Q: What is the target, and where is the site?

A: It is a CAP domain-containing protein from a Verrucomicrobiota bacterium. The site spans helices, strands and loops, with a largely nonpolar center and charged edges. All structures here are computed, so every effect on binding is a prediction, not a measurement.

Q: The target sequence is MTFLERTRRNYAGSDRLMPGGIRLFTHEGVRAVDQAIRFLRRARPLPPLALSPGLCSAAADYCREQAGGAAGHHGCDGSDPGSRITGYGVVAQDWAENIAYGQRSARAIVMALIIDDGVRGRGHRRNIFNRNYNAVGAADGPHARYGTVCSIDFVSGCAEGRFVRAESKFANSF

The starting design, a 66-residue minibinder, is MRRLYNANGEIMTPEEREERRERLIRNLYRVINALREELEAEPTAEEREHDREDELDALFDALEAQ

A model of the two together, with the target as the first chain:
Amino acid sequence: MTFLERTRRNYAGSDRLMPGGIRLFTHEGVRAVDQAIRFLRRARPLPPLALSPGLCSAAADYCREQAGGAAGHHGCDGSDPGSRITGYGVVAQDWAENIAYGQRSARAIVMALIIDDGVRGRGHRRNIFNRNYNAVGAADGPHARYGTVCSIDFVSGCAEGRFVRAESKFANSF
Amino acid sequence: MRRLYNANGEIMTPEEREERRERLIRNLYRVINALREELEAEPTAEEREHDREDELDALFDALEAQ
Repeated sequence: MTFLERTRRNYAGSDRLMPGGIRLFTHEGVRAVDQAIRFLRRARPLPPLALSPGLCSAAADYCREQAGGAAGHHGCDGSDPGSRITGYGVVAQDWAENIAYGQRSARAIVMALIIDDGVRGRGHRRNIFNRNYNAVGAADGPHARYGTVCSIDFVSGCAEGRFVRAESKFANSF
Repeated sequence: MRRLYNANGEIMTPEEREERRERLIRNLYRVINALREELEAEPTAEEREHDREDELDALFDALEAQ
């Protein structure tokens, strides 16, 4: 909450004012920040997600494949988040993936995904606060185009194990 | 893009990069769950130091990208 309250003070129209005199363009200006603040004030507590080593491994593979400058949810081999997750032995009913570029601190990454500027439906925010997910994994790495990439995977119905389900479920992710 | 540098301005060793990754994952997990549970996540002294380093790195990368 404090991070968002400080962030909202650093806008000039659609520009977010950053350290060193840098201006970042935003699609919605401070309105996206204020909407995120209102959402967090109204949110009901959710159970904590379990940290899954398999999801972390899947996220790390994705980040390694993206390091050359590619973007999006598909790997160079055509894989989607579900196939990567299954490849590391995570058995899940449903999954989602958040990808963030150009940010390095955990707080900045998470808050940017919750602000979700310019994204109708706030899909990244909804993934973080989805009641049906019970496990999370993440990784980061260098990225030739944006400096860094961070991938965060969520699943529902997760059992960390050697069981592989026959089919993956559709992802509600970007 | 470019090799990561430590607080002394030297190229990170593989061990330093892995340690930074583990720290980020731990901190992401903590921040996400603090927000889900509606706990006030106060940054530790260690987190504040790493956030400053990461903010400087992000600024540097933004200047290079623009």

How do they meet?

A: The binder's first helix lies across the center, while its second passes target Arg104 and Ser105. Each variant changes binder residues in the template, meaning the best design so far.

Q: Binder Met1 grazes target His143 and Ala144, and binder Leu63 has no steady contact. Do Met1→Gln and Leu63→Ile improve predicted recognition?

A: No, it is about the same, and the template stays. Gln1 only brushes target Pro142 and Ile63 makes no lasting contact, suggesting both are peripheral.

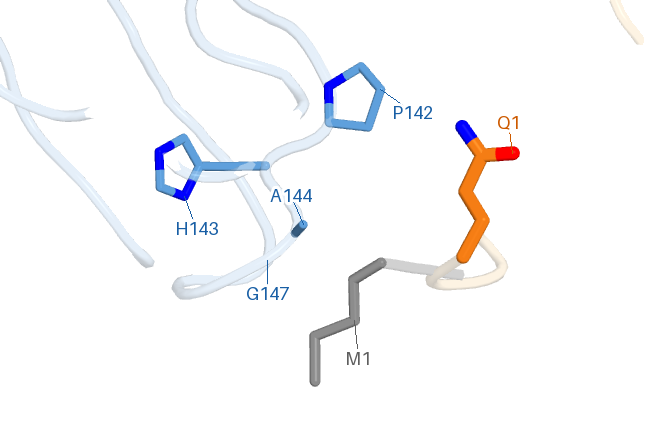
Met1→Gln near target Pro142, His143 and Ala144, with the old side chain gray, the new one orange and target residues blue. Only one of the repeated predictions is pictured each time, with dashes for its possible hydrogen bonds; the text follows the consensus of the predictions, so the two can differ.

Q: Asn33, in the first helix, touches target Pro48 and hydrogen-bonds to the target's Leu49 backbone. What would you anticipate from Asn33→Trp?

A: A decline in predicted binding. Trp33 keeps the packing but loses the hydrogen bond, and binder Tyr29 and Glu37 lose contact with target Ala50 and Pro48, respectively. The large ring may crowd this loop.

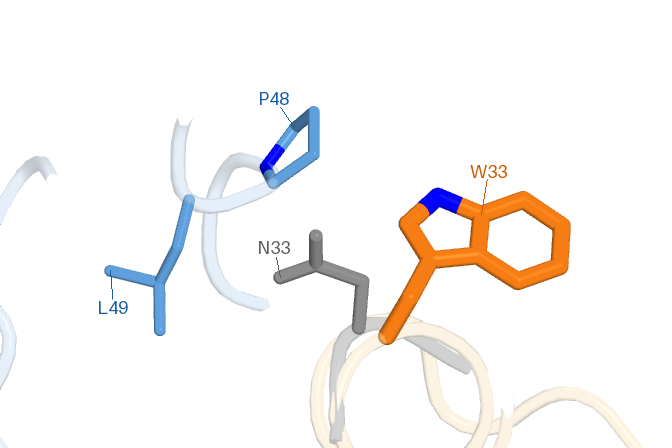
Asn33→Trp beside target Pro48 and Leu49.

Q: Is Asn33→Gln, at that same loop, predicted to improve on the template?

A: No, it is a step backward. Gln33 keeps the hydrogen bond, yet the same neighboring contacts disappear. Side-chain size seems to matter as well as bonding.

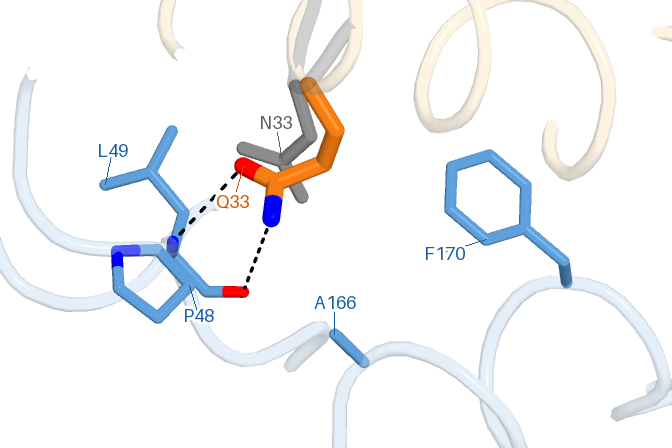
Asn33→Gln beside target Pro48 and Leu49.

Q: With Leu63→Lys, at that non-contacting position in the second helix, does the modeled binder hold on any differently?

A: Not really, so the change is dropped. Lys63 also makes no steady contact, which probably explains why the charge is tolerated.

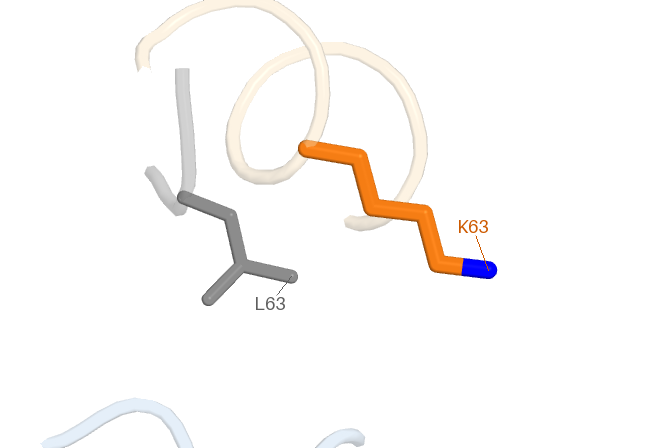
Leu63→Lys, with the old binder overlaid on the new pose and no target residue close enough to draw.

Q: Binder Ile32 rests on target Val110, and binder Leu59 on target Ile22. How would binding shift with Ile32→Trp and Leu59→Tyr?

A: It is predicted to weaken sharply, and no reliable pose emerges. Tryptophan may overfill the nonpolar center, but either change could be responsible.

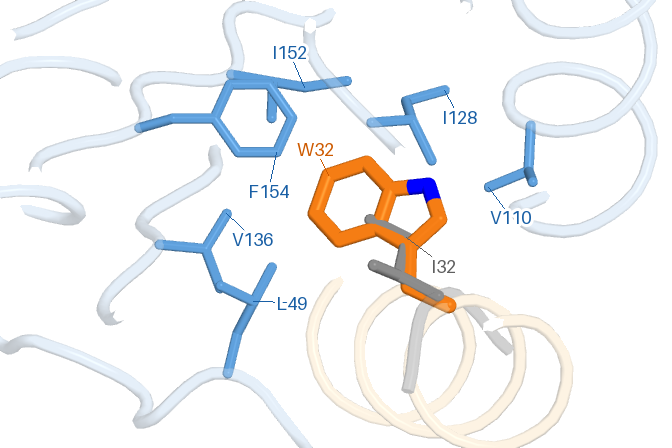
Ile32→Trp among target Leu49, Val110, Ile128 and Ile152.

Q: Binder Leu35 touches target Phe129, and binder Asp54 lies against target Arg104 and Ser105. Do Leu35→Ile and Asp54→Glu improve recognition?

A: No, predicted recognition is unaffected, and neither is kept. Ile35 adds target Leu40, Met111 and Ile114, while Glu54 keeps the old partners. Preserving each residue's chemistry may be why little shifts.

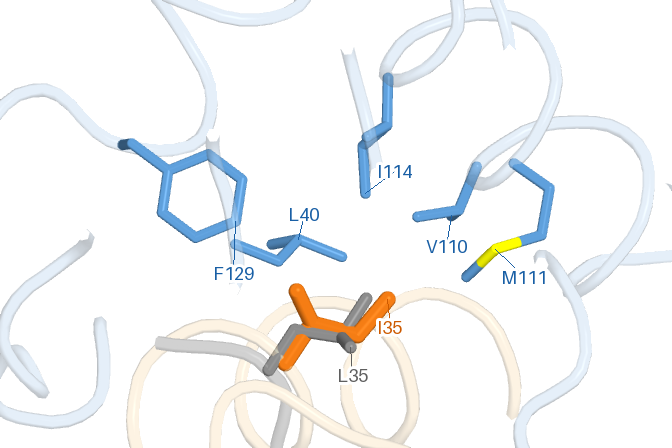
Leu35→Ile near target Leu40, Met111, Ile114 and Phe129.

Q: Ala58, in the second helix, just reaches target Gly102 and Arg104. What do you expect from Ala58→Gln?

A: An improvement in predicted binding, making this the template. Gln58 only skims those residues and target Gln103, so its own contacts explain little. Elsewhere, binder Ile32 gains target Ile152, and binder Glu40 hydrogen-bonds to the target's Phe3 backbone.

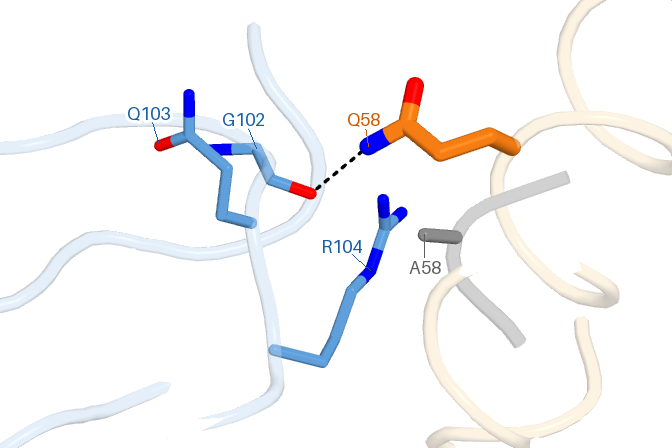
Ala58→Gln near target Gly102, Gln103 and Arg104.

Q: Binder Asp54 now also hydrogen-bonds to the target's Arg104 backbone. Is Asp54→Ser predicted to be an improvement?

A: No, a setback. Ser54 bonds to the backbones of both target Arg104 and Ser105, but gives up the negative charge. Since glutamate was tolerated, an acid probably suits this arginine-rich edge.

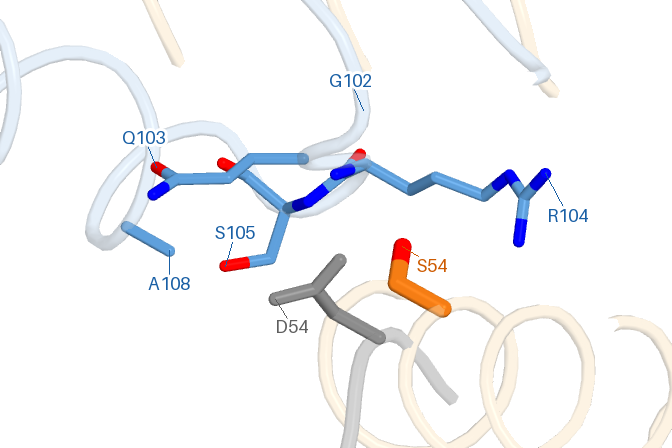
Asp54→Ser beside target Arg104 and Ser105.

Q: Glu40, in the loop between the binder's helices, touches target Met1 and Thr2 besides bonding to Phe3. Does Glu40→Asp alter the hold?

A: Yes, the binder is predicted to hold on better, and the change joins the template. Asp40 adds hydrogen bonds to the backbone and side chain of target Thr2. Its shorter reach seems to position the carboxylate well against the target's N-terminus.

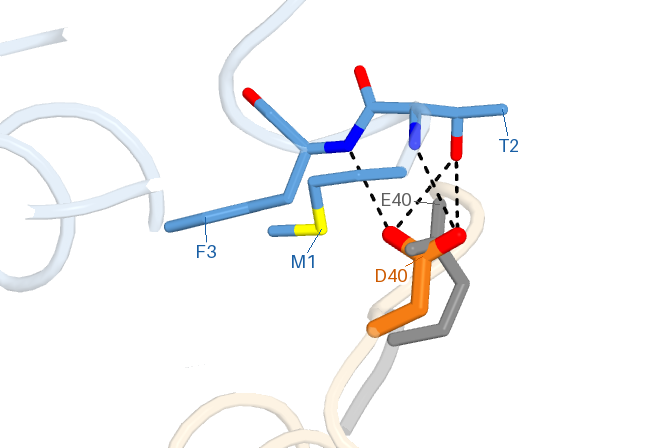
Glu40→Asp beside target Met1, Thr2 and Phe3.

Q: Binder Asp40 makes those bonds, and binder His50 rests on target Ser105 and Ala106. How would Asp40→Arg with His50→Met affect binding?

A: It is expected to weaken greatly. The pose shifts, Arg40 merely grazes target Pro45, and Met50 finds no steady partner. Losing the carboxylate's hydrogen bonds is a plausible cause, though the changes cannot be separated.

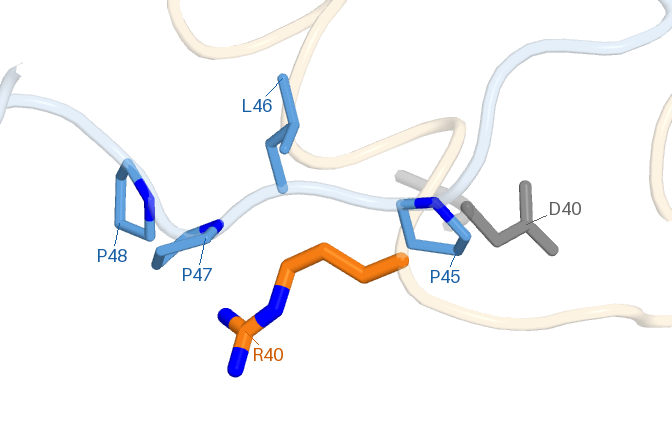
Asp40→Arg near target Pro45 and Leu46, with the old binder overlaid on the new pose.

Q: Leu39, in the binder's connecting loop, sits against target Ala43, Arg44 and Pro45. Does Leu39→Ile improve recognition?

A: No, predicted recognition worsens greatly. Ile39 trades those partners for target Leu40, and binder Val31 loses target Phe3. Leucine's particular shape, beyond being nonpolar, appears to seat this loop.

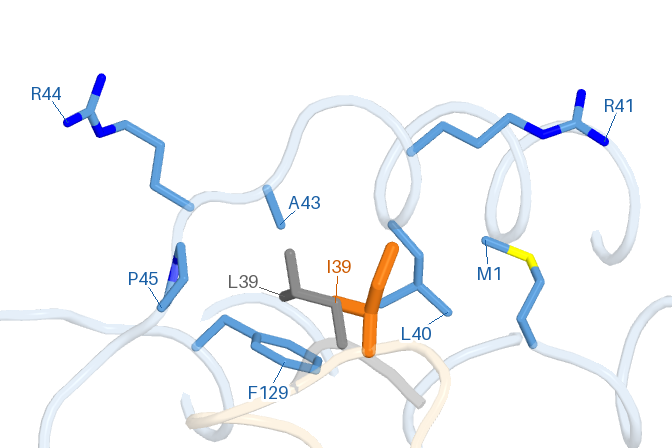
Leu39→Ile near target Leu40, Ala43, Arg44 and Pro45.

Q: Leu24, in the first helix, contacts target Ala106 and Asp140. What would you anticipate from Leu24→Val?

A: Weaker predicted binding. Val24 keeps Asp140 but loses Ala106, and is probably too short to span the gap.

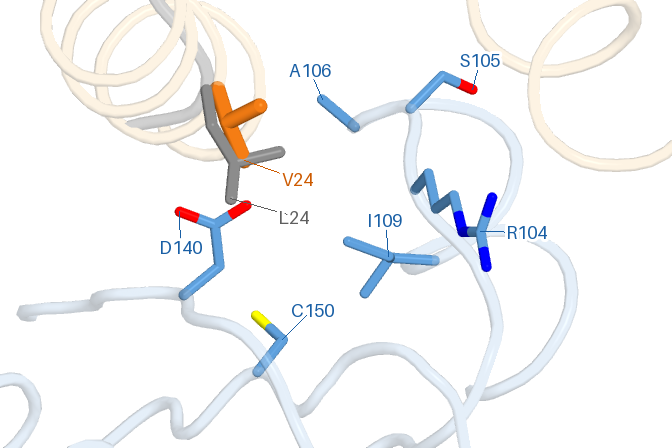
Leu24→Val near target Ala106 and Asp140.

Q: Binder Arg3 hydrogen-bonds to target Gln103 and touches Thr148. Binder Arg36 lies against target Leu46, Leu49 and Phe129, bonding to the backbones of Leu46, Pro47, Ile128 and Asn130. Are Arg3→Ile and Arg36→Ser predicted to improve on the template?

A: No, they are a large step backward, leaving no trustworthy pose. Serine is presumably too short to sustain Arg36's network, but the loss of Arg3 may contribute.

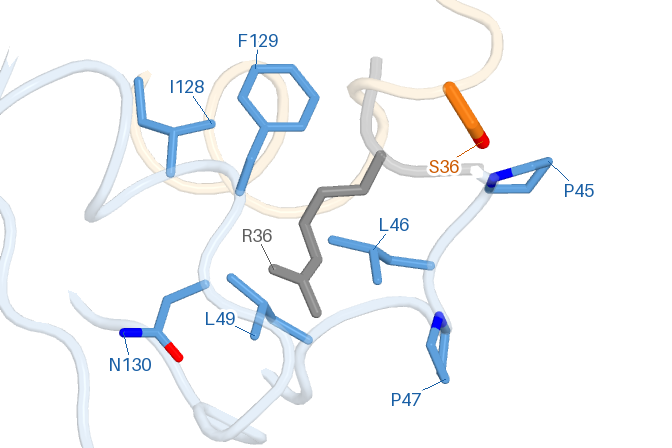
Arg36→Ser near target Leu46, Pro47, Ile128 and Asn130, with the variant overlaid on the earlier pose.

Q: Binder Leu35 now nestles against target Phe3, Ile114 and Phe129. Does Leu35→Met change the modeled hold?

A: Yes, it loosens. Met35 gains target Leu40 and Met111, but both it and binder Val31 lose target Phe3. A branched side chain, like leucine or the earlier isoleucine, may fit better than a flexible one.

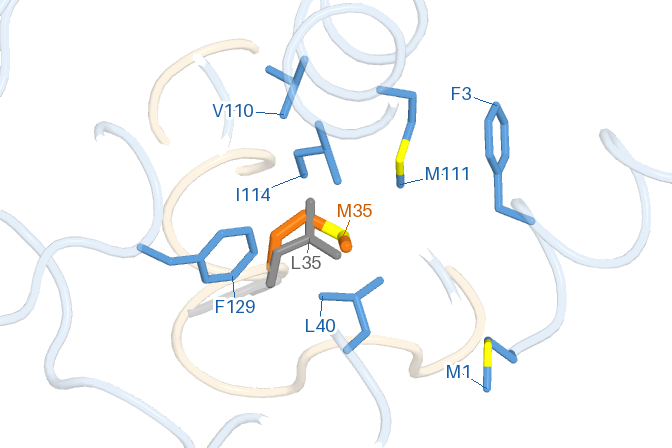
Leu35→Met among target Phe3, Leu40, Met111, Ile114 and Phe129.

Q: How would binding shift with Leu39→Trp, where the leucine meets target Ala43 through Pro45?

A: It is predicted to weaken. Trp39 leaves that stretch for target Leu4, Leu40 and Arg41, bonding to the Leu40 backbone. As with isoleucine, the new contacts apparently cannot replace leucine's fit.

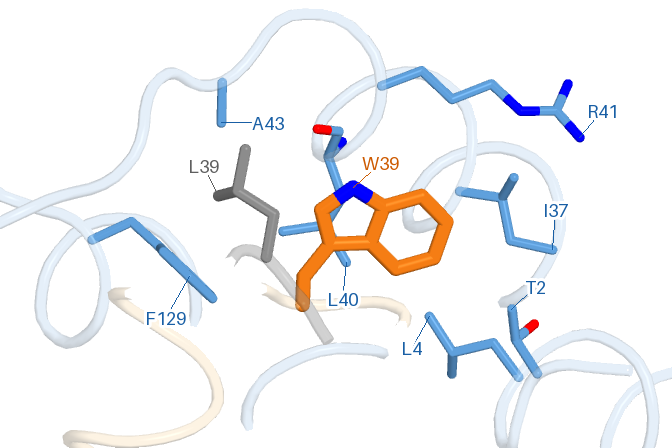
Leu39→Trp near target Leu4, Leu40 and Arg41.

Q: Back at binder Leu24, between target Ala106 and Asp140, does Leu24→Glu improve recognition?

A: No, predicted recognition worsens. Glu24 only brushes those residues and target Ser105. Like valine it gives up packing, and its charge may also repel Asp140.

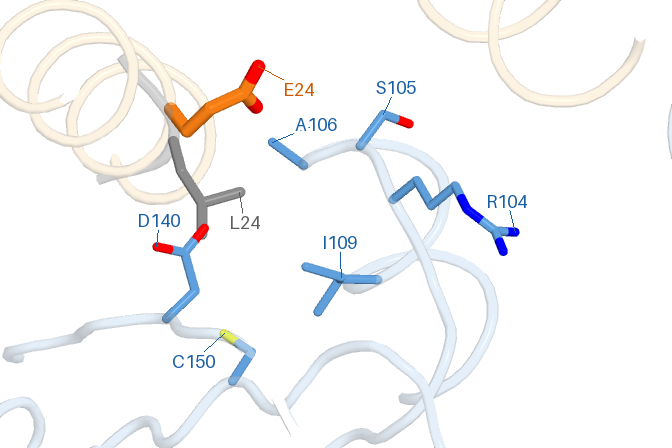
Leu24→Glu near target Ser105, Ala106 and Asp140.

Q: What do you expect from Leu39→His, again opposite target Ala43 through Pro45?

A: A predicted decline. His39 keeps those partners, adds target Leu40 and forms backbone hydrogen bonds, so its own contacts do not explain the result. Distant contacts slip, including binder Leu28 with target Ile152, perhaps reflecting altered seating.

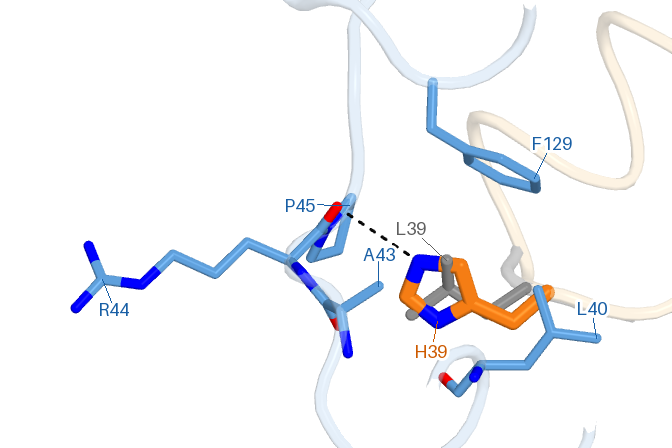
Leu39→His beside target Leu40, Ala43, Arg44 and Pro45.

Q: Binder Asn33 still meets target Pro48 and Leu49. Is Asn33→Trp predicted to improve on the present template?

A: No, it is far worse, with no dependable pose. That again suggests little room for bulk here.

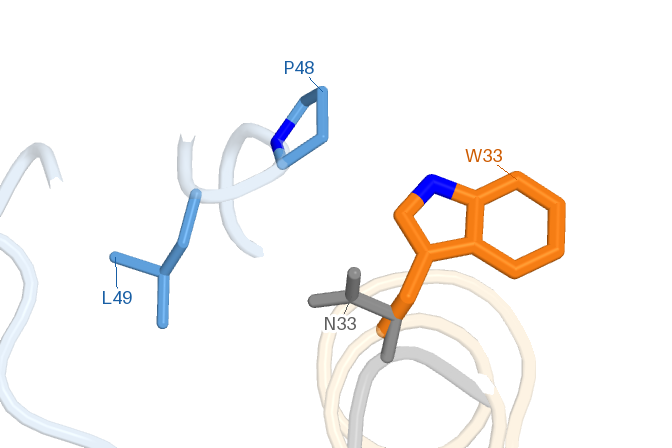
Asn33→Trp beside target Pro48 and Leu49.

Q: Binder Glu19 has no steady contact, and binder His50 touches target Ser105 and Ala106. With Glu19→Ala and His50→Phe, is the hold any different?

A: Yes, it is predicted to be better, and both enter the template. Ala19 makes no lasting contact and Phe50 retains only Ser105. The contacts do not explain the gain, and neither change can be credited alone.

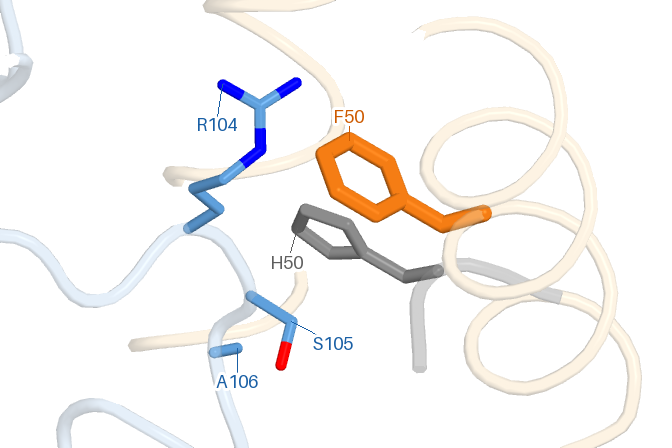
His50→Phe near target Arg104, Ser105 and Ala106.

Q: Which design is best overall?

A: That one, carrying Glu19→Ala, Glu40→Asp, His50→Phe and Ala58→Gln. It is predicted to bind far better than the start, with a confidently modeled interface.

Its sequence is MRRLYNANGEIMTPEEREARRERLIRNLYRVINALREELDAEPTAEEREFDREDELDQLFDALEAQ

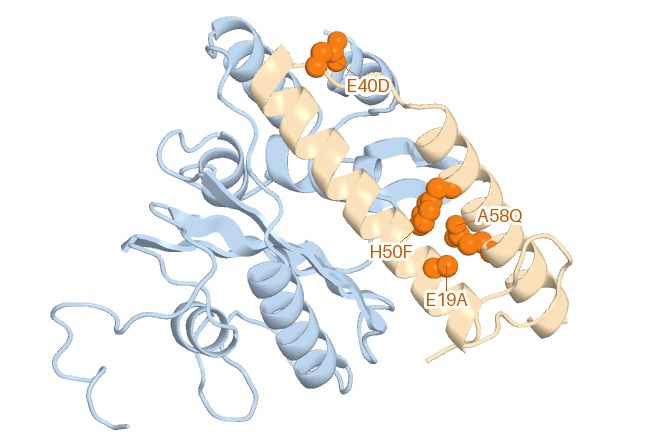
The final complex, with the target pale blue, the binder pale orange and side chains differing from the start as orange spheres.

Q: What does this target want from a binder?

A: The predictions favor a helix presenting medium-sized nonpolar side chains: binder Leu24 against target Ala106, Ile32 against Val110 and Ile152, and Leu35 against Phe3, Ile114 and Phe129. Binder Ile25, Leu28, Tyr29 and Val31 complete that face, though no variant probes them.

Around it, they favor binder Asn33 and Arg36 bonding to the target's backbone, Leu39 fitting against target Ala43 through Pro45, Asp40 meeting the target's N-terminus, and an acid at binder position 54 beside target Arg104. Binder Gln58 helps, as does Ala19 paired with Phe50, for unclear reasons, while positions 1 and 63 look tolerant.

They disfavor enlarging Asn33, shortening or charging Leu24, methionine at position 35 and replacing Leu39. Bulk at position 32 and loss of Arg36 or Asp40 also look risky, although each comes paired with another change. Extra contacts alone do not guarantee better predicted binding.